# Substitutions in an antibody Fv against YunG

Target, the bacterial protein YunG: MIDVNILEQIFKNCWSIDSSSKWTKENPANGQCGVTSLVLHDLYGGDIVKTWTNDGWHFYLYINGDRIDLTKSQFREPIDYRDNPSSREEAFLDTNMEQYRYLKGSVLTKIVNFFS

Starting Fv: VH: EVKLHQSGAELVNPGASVKISCKAPGYQYFFIKKEWVKQRPGHGLEWIGEIGEMSGKPNYNEKFKDKATFTADTSSNTAYMQLSSLTSDDSAVYYCAKLKLIYWGQGTTVTVSS VL: DIELTQSPSSMYASLGERVTITCKASQDVDDFYNWFQQKPGKSPKTLIYHQGNLKDGVPSRFSGSGSGQDYSLIISSLEFEDMGIYYCLQYQDPPRTFGGGTKLELK

Modelled complex:
Amino acid sequence: MIDVNILEQIFKNCWSIDSSSKWTKENPANGQCGVTSLVLHDLYGGDIVKTWTNDGWHFYLYINGDRIDLTKSQFREPIDYRDNPSSREEAFLDTNMEQYRYLKGSVLTKIVNFFS
Amino acid sequence: EVKLHQSGAELVNPGASVKISCKAPGYQYFFIKKEWVKQRPGHGLEWIGEIGEMSGKPNYNEKFKDKATFTADTSSNTAYMQLSSLTSDDSAVYYCAKLKLIYWGQGTTVTVSS
Amino acid sequence: DIELTQSPSSMYASLGERVTITCKASQDVDDFYNWFQQKPGKSPKTLIYHQGNLKDGVPSRFSGSGSGQDYSLIISSLEFEDMGIYYCLQYQDPPRTFGGGTKLELK
């Protein structure tokens, strides 16, 4: 339905130190789950959901019975997905306005370039 | 280029309803929300709201909450806007759009007769 | 709602002139804005989006500038095909809102 592979490539090319202070070239998804969930929710709607990990709450998108977790690659261990209800407000606690502003603008630009 | 195709012009009676469709044939990659805009002659542009095609969940501009109803059919990549209890103030061109209004449909003219 | 005040509401300009159309927001929109051109009977055409990016296929004489609450559309050298109505849009904060439009006519 949604082409997650294309989405993953777009977001991977947008993630930077400007979307998470934990970003590295080797782990570009590190610390990006809250901000990525907010931008995905802007694009698609659906529900922001969460599950607990050793590193704290992990956020992702749940839409039409499917999980979209573009940032799962940041973890070494398998994720135990519980799909607990969450919100934009909770996901925003995992990021800040500057990081969110950067990522949504960068993703918008990359999507426009994809259709060019 | 993203292409959005809307249903044709409508001539309708006051008090009736009309349903406008918007589809993107051959465009399947993202299923990004579809958005709706009203333009009356001499009145500029007004955002009506948006709908997630996958979720079926609408988000309405409060001004249009009692006028417009959004639905979507994911299998056909088609969004719909129904306008109810039509009056002369509803006579306008209605556009669908995507991706923060960067891509626009051709528009659908609705004329409410007296 | 974020209000966009667009100026001027109409103007006349000569071929080759530099044209500036402004859009002032009631609060910071953080570069989340578009500029559109609309010809009679046609849909809006996106010229400029987020942070002044020029939409693919739009002539380079068009540019966007500004930040925060104050944004401008600039046509460096006006051509015949630039006649029409220009609108700004913000999408920082819902509902999305438009400027009132600027009708651009040849002198």

Binder residues are marked HC (heavy chain) or LC (light chain) and numbered sequentially along each chain. Unmarked residues belong to YunG. All structures, and all judgements of whether binding rose, fell or held, were computed rather than measured.

The site was largely helical and hydrophobic. HC Phe30 lay against Ile6, Leu7, Ile10, Tyr44, Phe114 and Phe115, while HC Lys33 hydrogen-bonded to the backbone of Asp42 and Leu43. CDR-H3 and the light chain covered the helical stretch from Arg101 to Phe115, converging on Leu108. Salt bridges joined HC Lys57 to Asp47 and LC Asp30 to Arg101. Each trial modified the parent sequence, meaning the best design up to that point.

## LC Phe32Ile and LC Tyr91His

With LC Phe32Ile and LC Tyr91His in place, the binder was predicted to fall far short of the parent sequence. In CDR-L1, LC Phe32 had covered Arg101, Lys104 and Gly105, whereas isoleucine reached only Lys104. In CDR-L3, histidine lost the tyrosine's packing on Leu108. LC His50 gained contact with Leu108, but HC Lys100 lost it. Reduced aromatic coverage probably mattered, though neither substitution was tested alone.

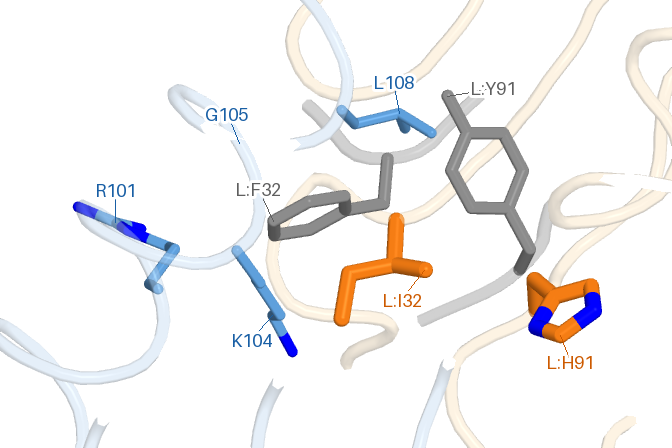
LC Phe32Ile and LC Tyr91His, with old side chains in gray, new ones in orange, and target Arg101, Lys104, Gly105 and Leu108 in blue. Throughout, dashed lines are the polar contacts of just the one model drawn; a bond that most other predictions lack is treated as absent in the text.

## HC Phe30Trp

In this model, HC Phe30Trp appeared to leave binding about the same. The larger CDR-H1 ring gave up the hydrophobic patch around Ile6 and Phe114 and only grazed Met1. HC Tyr29 lost Phe114, while HC Gln28 gained Phe115. The contacts did not explain why so much packing was dispensable.

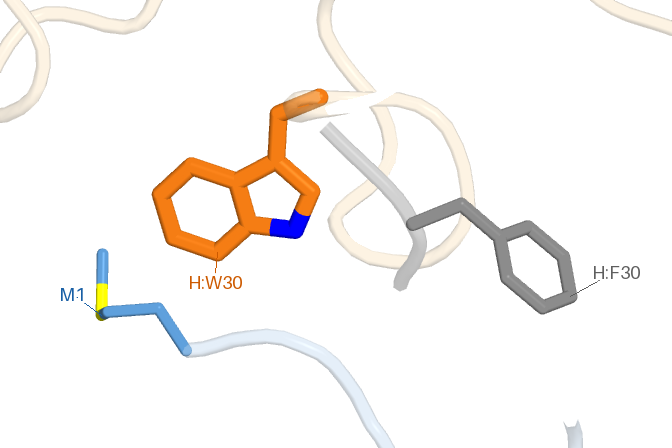
HC Phe30Trp near target Met1, with the old binder laid onto the new pose.

## HC Tyr29Ser

For HC Tyr29Ser, predicted binding moved in neither direction. This CDR-H1 tyrosine had packed against Ile6 and Phe114 and shared a backbone hydrogen bond with Asp3. Serine made no lasting contact, but a new backbone bond between HC Glu1 and Phe115 may have compensated.

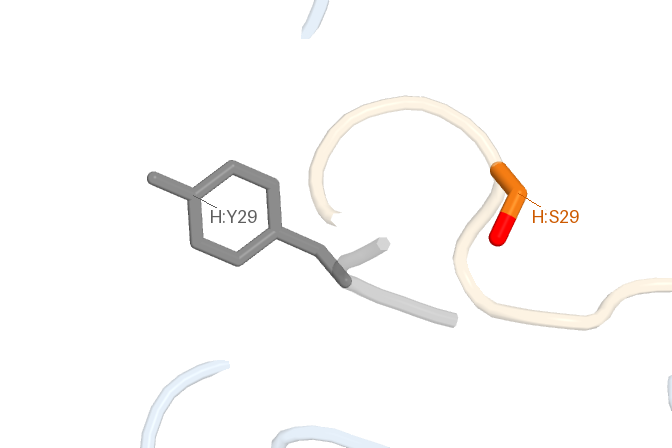
HC Tyr29Ser, with the old binder laid onto the new pose and no target residue near enough to draw.

## HC Phe31Tyr and HC Leu99Phe

In silico, HC Phe31Tyr with HC Leu99Phe sharply lowered the expected affinity. The CDR-H1 tyrosine kept Met1 and Ile2 and added a hydrogen bond to the Met1 backbone. In CDR-H3, phenylalanine retained Ile111 but exchanged Leu108 for Phe115, and LC Lys55 lost Val112. The ring may have fitted the helix less well than leucine, but the two effects were not separated.

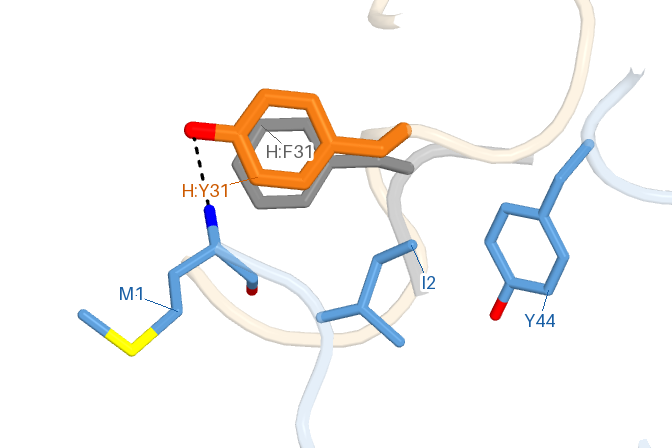
HC Phe31Tyr with target Met1, Ile2 and Tyr44.

## HC Tyr103Arg and LC Tyr49His

The pairing of HC Tyr103Arg and LC Tyr49His hurt predicted binding badly. The CDR-H3 arginine preserved packing on Phe115 and bonded to the Val112 backbone. The framework histidine only brushed Thr109 and Val112, where tyrosine had packed on Val112. Elsewhere, HC Lys100 bonded to the Asp42 backbone and HC Leu99 lost Leu108. New polar bonds apparently could not replace hydrophobic packing.

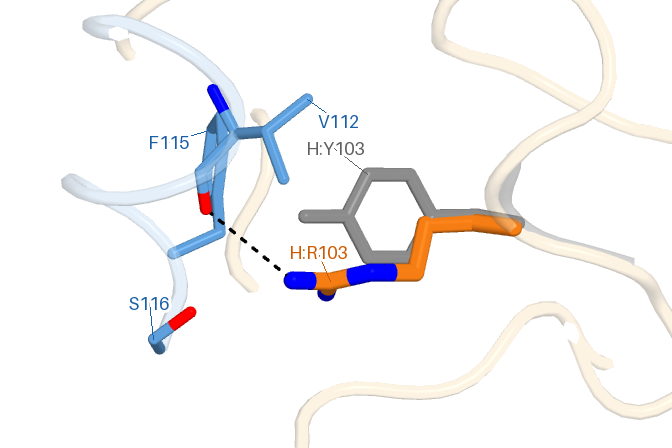
HC Tyr103Arg with target Val112, Phe115 and Ser116.

## HC Tyr27Leu and HC Phe30Tyr

Carrying HC Tyr27Leu and HC Phe30Tyr, the binder roughly matched the parent sequence in the predictions. HC position 27 traded a marginal contact with Phe115 for one with Met1. HC Tyr30 left the hydrophobic patch and only skimmed Met1, Ile2 and Tyr44. HC Gln28 picked up Phe115 and HC Phe31 picked up Tyr44, suggesting that CDR-H1 could redistribute its contacts.

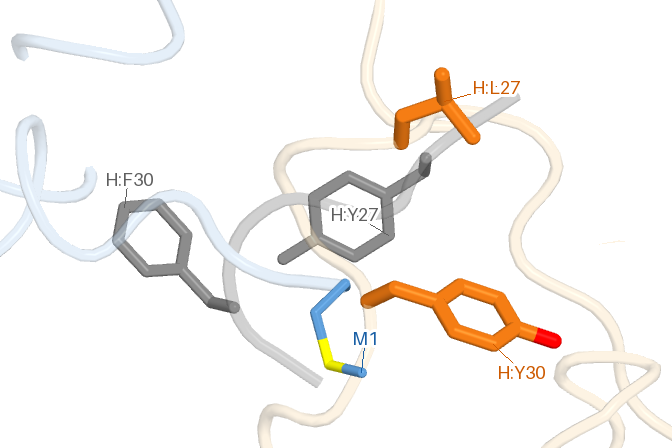
HC Phe30Tyr and HC Tyr27Leu near target Met1, with the old binder laid onto the new pose.

## HC Lys100Arg

As modelled, HC Lys100Arg left the binder no better or worse at binding YunG. Both CDR-H3 residues rested against Leu108, plausibly through the aliphatic stem that each carries beneath its charge.

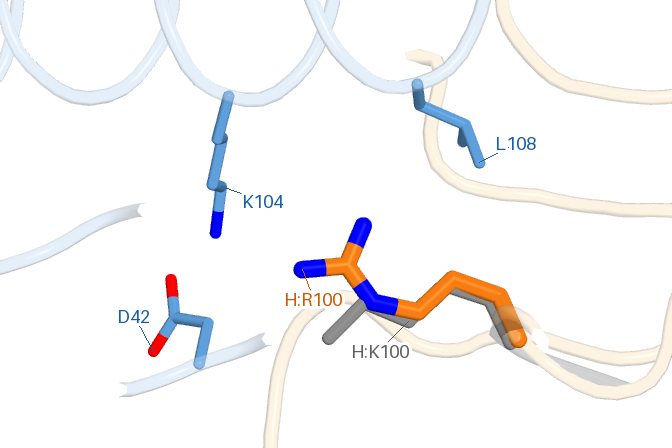
HC Lys100Arg with target Asp42, Lys104 and Leu108.

## HC Ile102Trp

For HC Ile102Trp, the direction of predicted binding was steeply downward. The CDR-H3 isoleucine had packed on Leu108, but the variant could not be placed reliably on the target. The indole may have been too bulky, although no dependable contacts were available to confirm this.

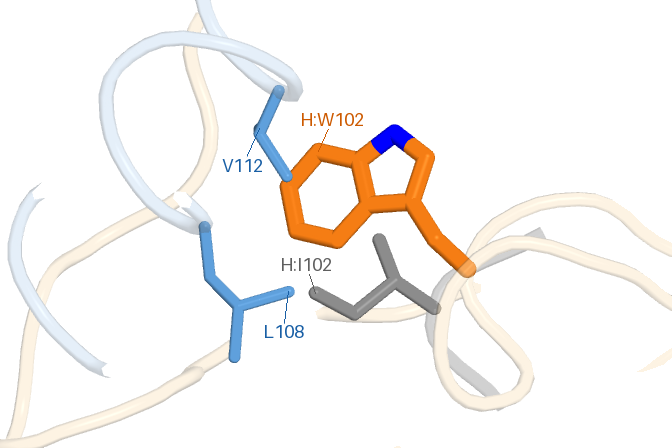
HC Ile102Trp with target Leu108 and Val112.

## LC Lys55Met

In silico, LC Lys55Met raised the expected affinity. This CDR-L2 position packed on Val112 before and after, and LC Tyr49 gained contact with Leu108. Methionine is long and flexible like lysine but uncharged, which probably suited the nonpolar surface better. This variant became the parent sequence.

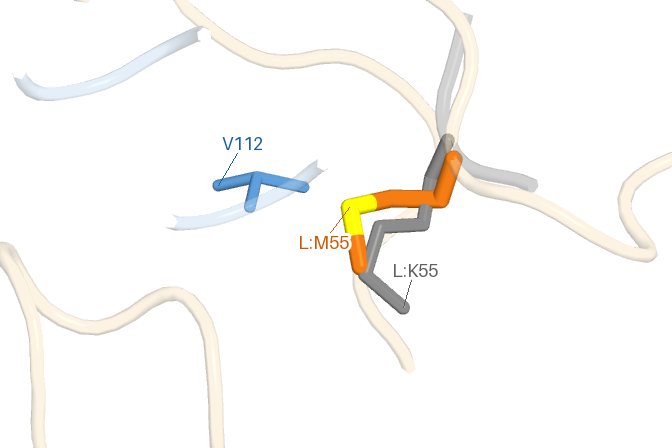
LC Lys55Met with target Val112.

## LC Tyr49Val

LC Tyr49Val greatly harmed predicted binding. The framework tyrosine had spanned Leu108, Thr109 and Val112, whereas valine held no stable contact, and HC Lys100 also lost Leu108. Hydrophobicity alone seemed insufficient without the reach of the large ring.

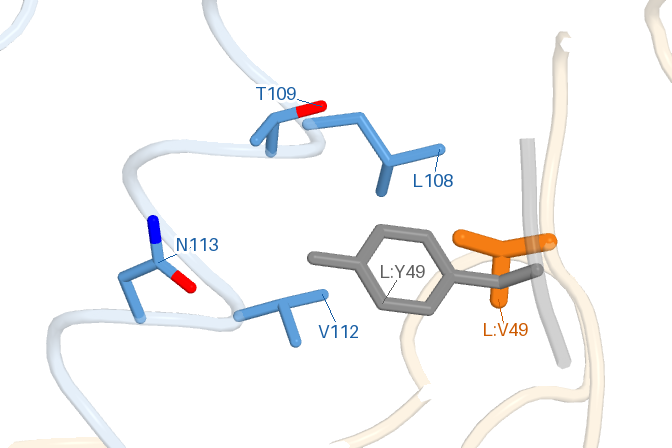
LC Tyr49Val with target Leu108, Thr109, Val112 and Asn113.

## HC Phe31Gln

With HC Phe31Gln in place, the binder was predicted to perform much like the parent sequence. Packing on Met1 and Ile2 gave way to a hydrogen bond with the Met1 backbone, and HC Met54 lost Asn64. The target's N-terminus appeared to accept either a polar or an aromatic partner.

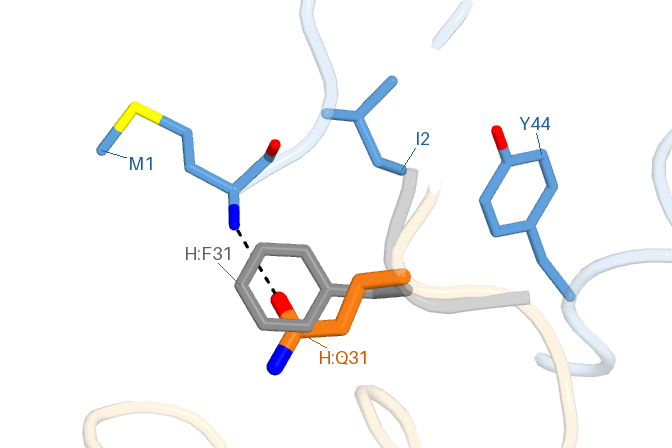
HC Phe31Gln with target Met1, Ile2 and Tyr44.

## HC Ile32Leu

In this model, HC Ile32Leu made no clear difference to binding. The CDR-H1 leucine kept Tyr44 and touched Leu43 instead of Ile111. HC Tyr29 regained its backbone bond with Asp3, and HC Phe30 its contact with Leu7. The isomers seemed to offer comparable hydrophobic packing.

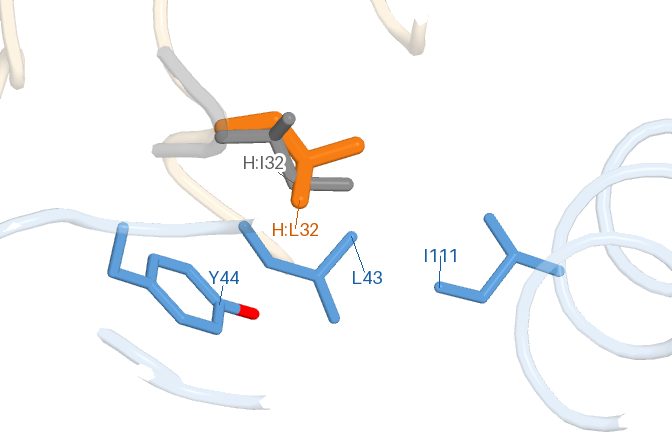
HC Ile32Leu with target Leu43, Tyr44 and Ile111.

## HC Gln28Ser

For HC Gln28Ser, computed binding stayed about level. In the parent sequence this CDR-H1 glutamine lay against Phe115, while the shorter serine scarcely reached Phe114 or Phe115. That packing therefore probably contributed little.

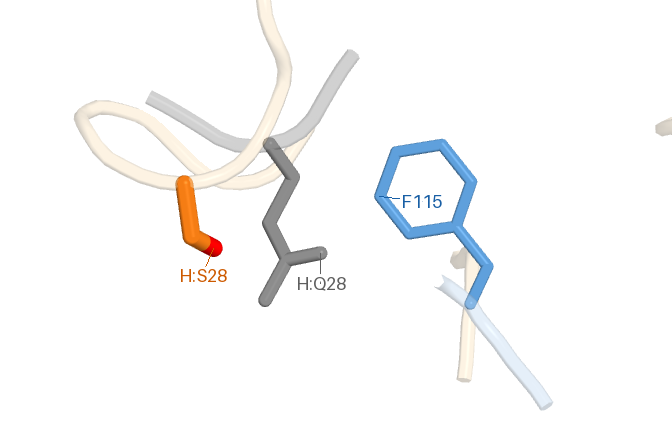
HC Gln28Ser with target Phe115.

## HC Leu99Pro and LC Phe32Tyr

Together, HC Leu99Pro and LC Phe32Tyr were expected to lower affinity severely. HC Leu99 had contacted Leu108 and Ile111, and LC Phe32 had covered Arg101, Lys104 and Gly105. The variant yielded no trustworthy binding geometry. Proline may have distorted the CDR-H3 backbone, but an effect of the added tyrosine hydroxyl could not be excluded.

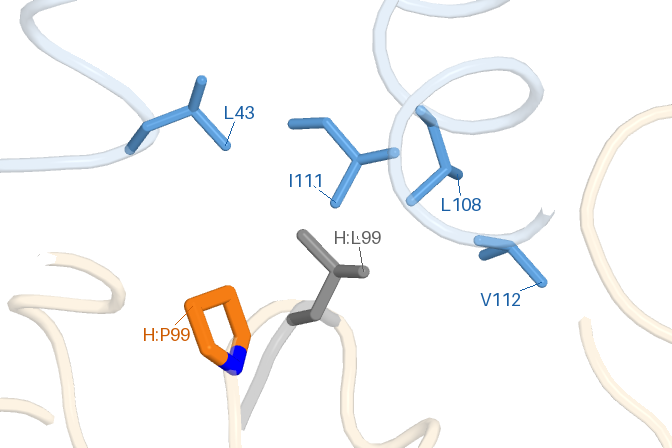
HC Leu99Pro with target Leu43, Leu108, Ile111 and Val112, the variant laid onto the earlier design's pose.

## HC Lys100Asn

HC Lys100Asn neither helped nor hurt predicted binding appreciably. Asparagine made only glancing contact with Leu108, where lysine had packed, and HC Met54 lost Asn64. LC His50 gained packing on Leu108, perhaps keeping that residue covered.

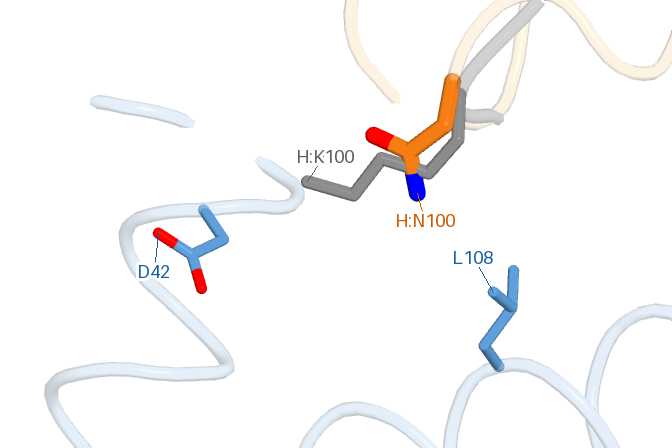
HC Lys100Asn with target Asp42 and Leu108.

## HC Phe31Met

With HC Phe31Met, the modelled binder was on a par with the parent sequence. Methionine kept Met1 but lost Ile2, while HC Phe30 gained Ile111. An aromatic ring again appeared unnecessary at this position.

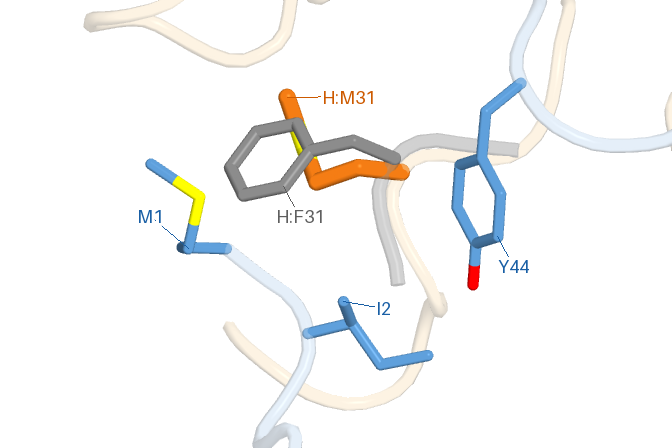
HC Phe31Met with target Met1, Ile2 and Tyr44.

## HC Phe31Gln and HC Lys57Gln

In this model, HC Phe31Gln with HC Lys57Gln left the binder better at binding YunG. HC Gln31 lost Ile2 but packed on Met1 and bonded to its backbone. In CDR-H2, HC Gln57 replaced the Asp47 salt bridge with packing on Gly46 and a hydrogen bond to its backbone. HC Phe30 gained Leu7, and HC Met54 lost Asn64.

Because HC Phe31Gln alone had been neutral, the gain appeared to require HC Lys57Gln, either independently or in combination. A neutral amide costs less to desolvate than a charged amine, which may have outweighed the lost salt bridge. Both substitutions were carried forward.

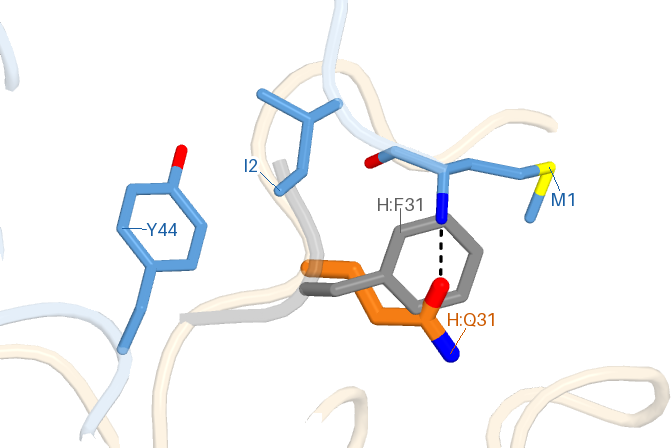
HC Phe31Gln with target Met1, Ile2 and Tyr44.

## The design with LC Lys55Met, HC Phe31Gln and HC Lys57Gln

The best design overall combined these three substitutions. It was predicted to bind better than the starting Fv, and its interface was modelled with confidence.

Final Fv: VH: EVKLHQSGAELVNPGASVKISCKAPGYQYFQIKKEWVKQRPGHGLEWIGEIGEMSGQPNYNEKFKDKATFTADTSSNTAYMQLSSLTSDDSAVYYCAKLKLIYWGQGTTVTVSS VL: DIELTQSPSSMYASLGERVTITCKASQDVDDFYNWFQQKPGKSPKTLIYHQGNLMDGVPSRFSGSGSGQDYSLIISSLEFEDMGIYYCLQYQDPPRTFGGGTKLELK

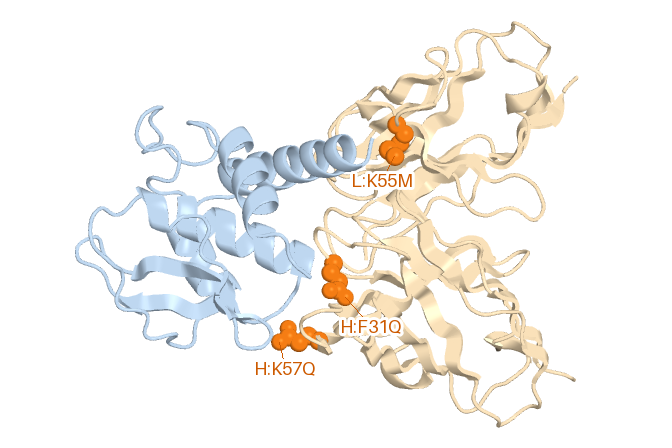
The final complex, with YunG in pale blue, the binder in pale orange and the side chains that differ from the start as orange spheres.

## What the predictions favored

The predictions favored close hydrophobic coverage of the helix around Leu108, Ile111 and Val112. This came from aliphatic side chains at HC 99 and HC 102, a tyrosine at LC 49, and uncharged methionine in preference to lysine at LC 55. The aromatics LC Phe32, LC Tyr91 and HC Tyr103 also seemed worth keeping, although they, like HC Leu99, were changed only in pairs. Beside the Gly46 loop, glutamine was favored over lysine at HC 57, at least alongside HC Gln31.

HC 27 to 32 and HC 100 tolerated the substitutions tried, even at the extensively packed HC Phe30, so abundant contacts did not make a residue essential. The changes to avoid were those accompanying large predicted losses: bulky rings at HC 99 or HC 102, proline at HC 99, and smaller or more polar replacements for the aromatics lining the helix, even when hydrogen bonds were gained.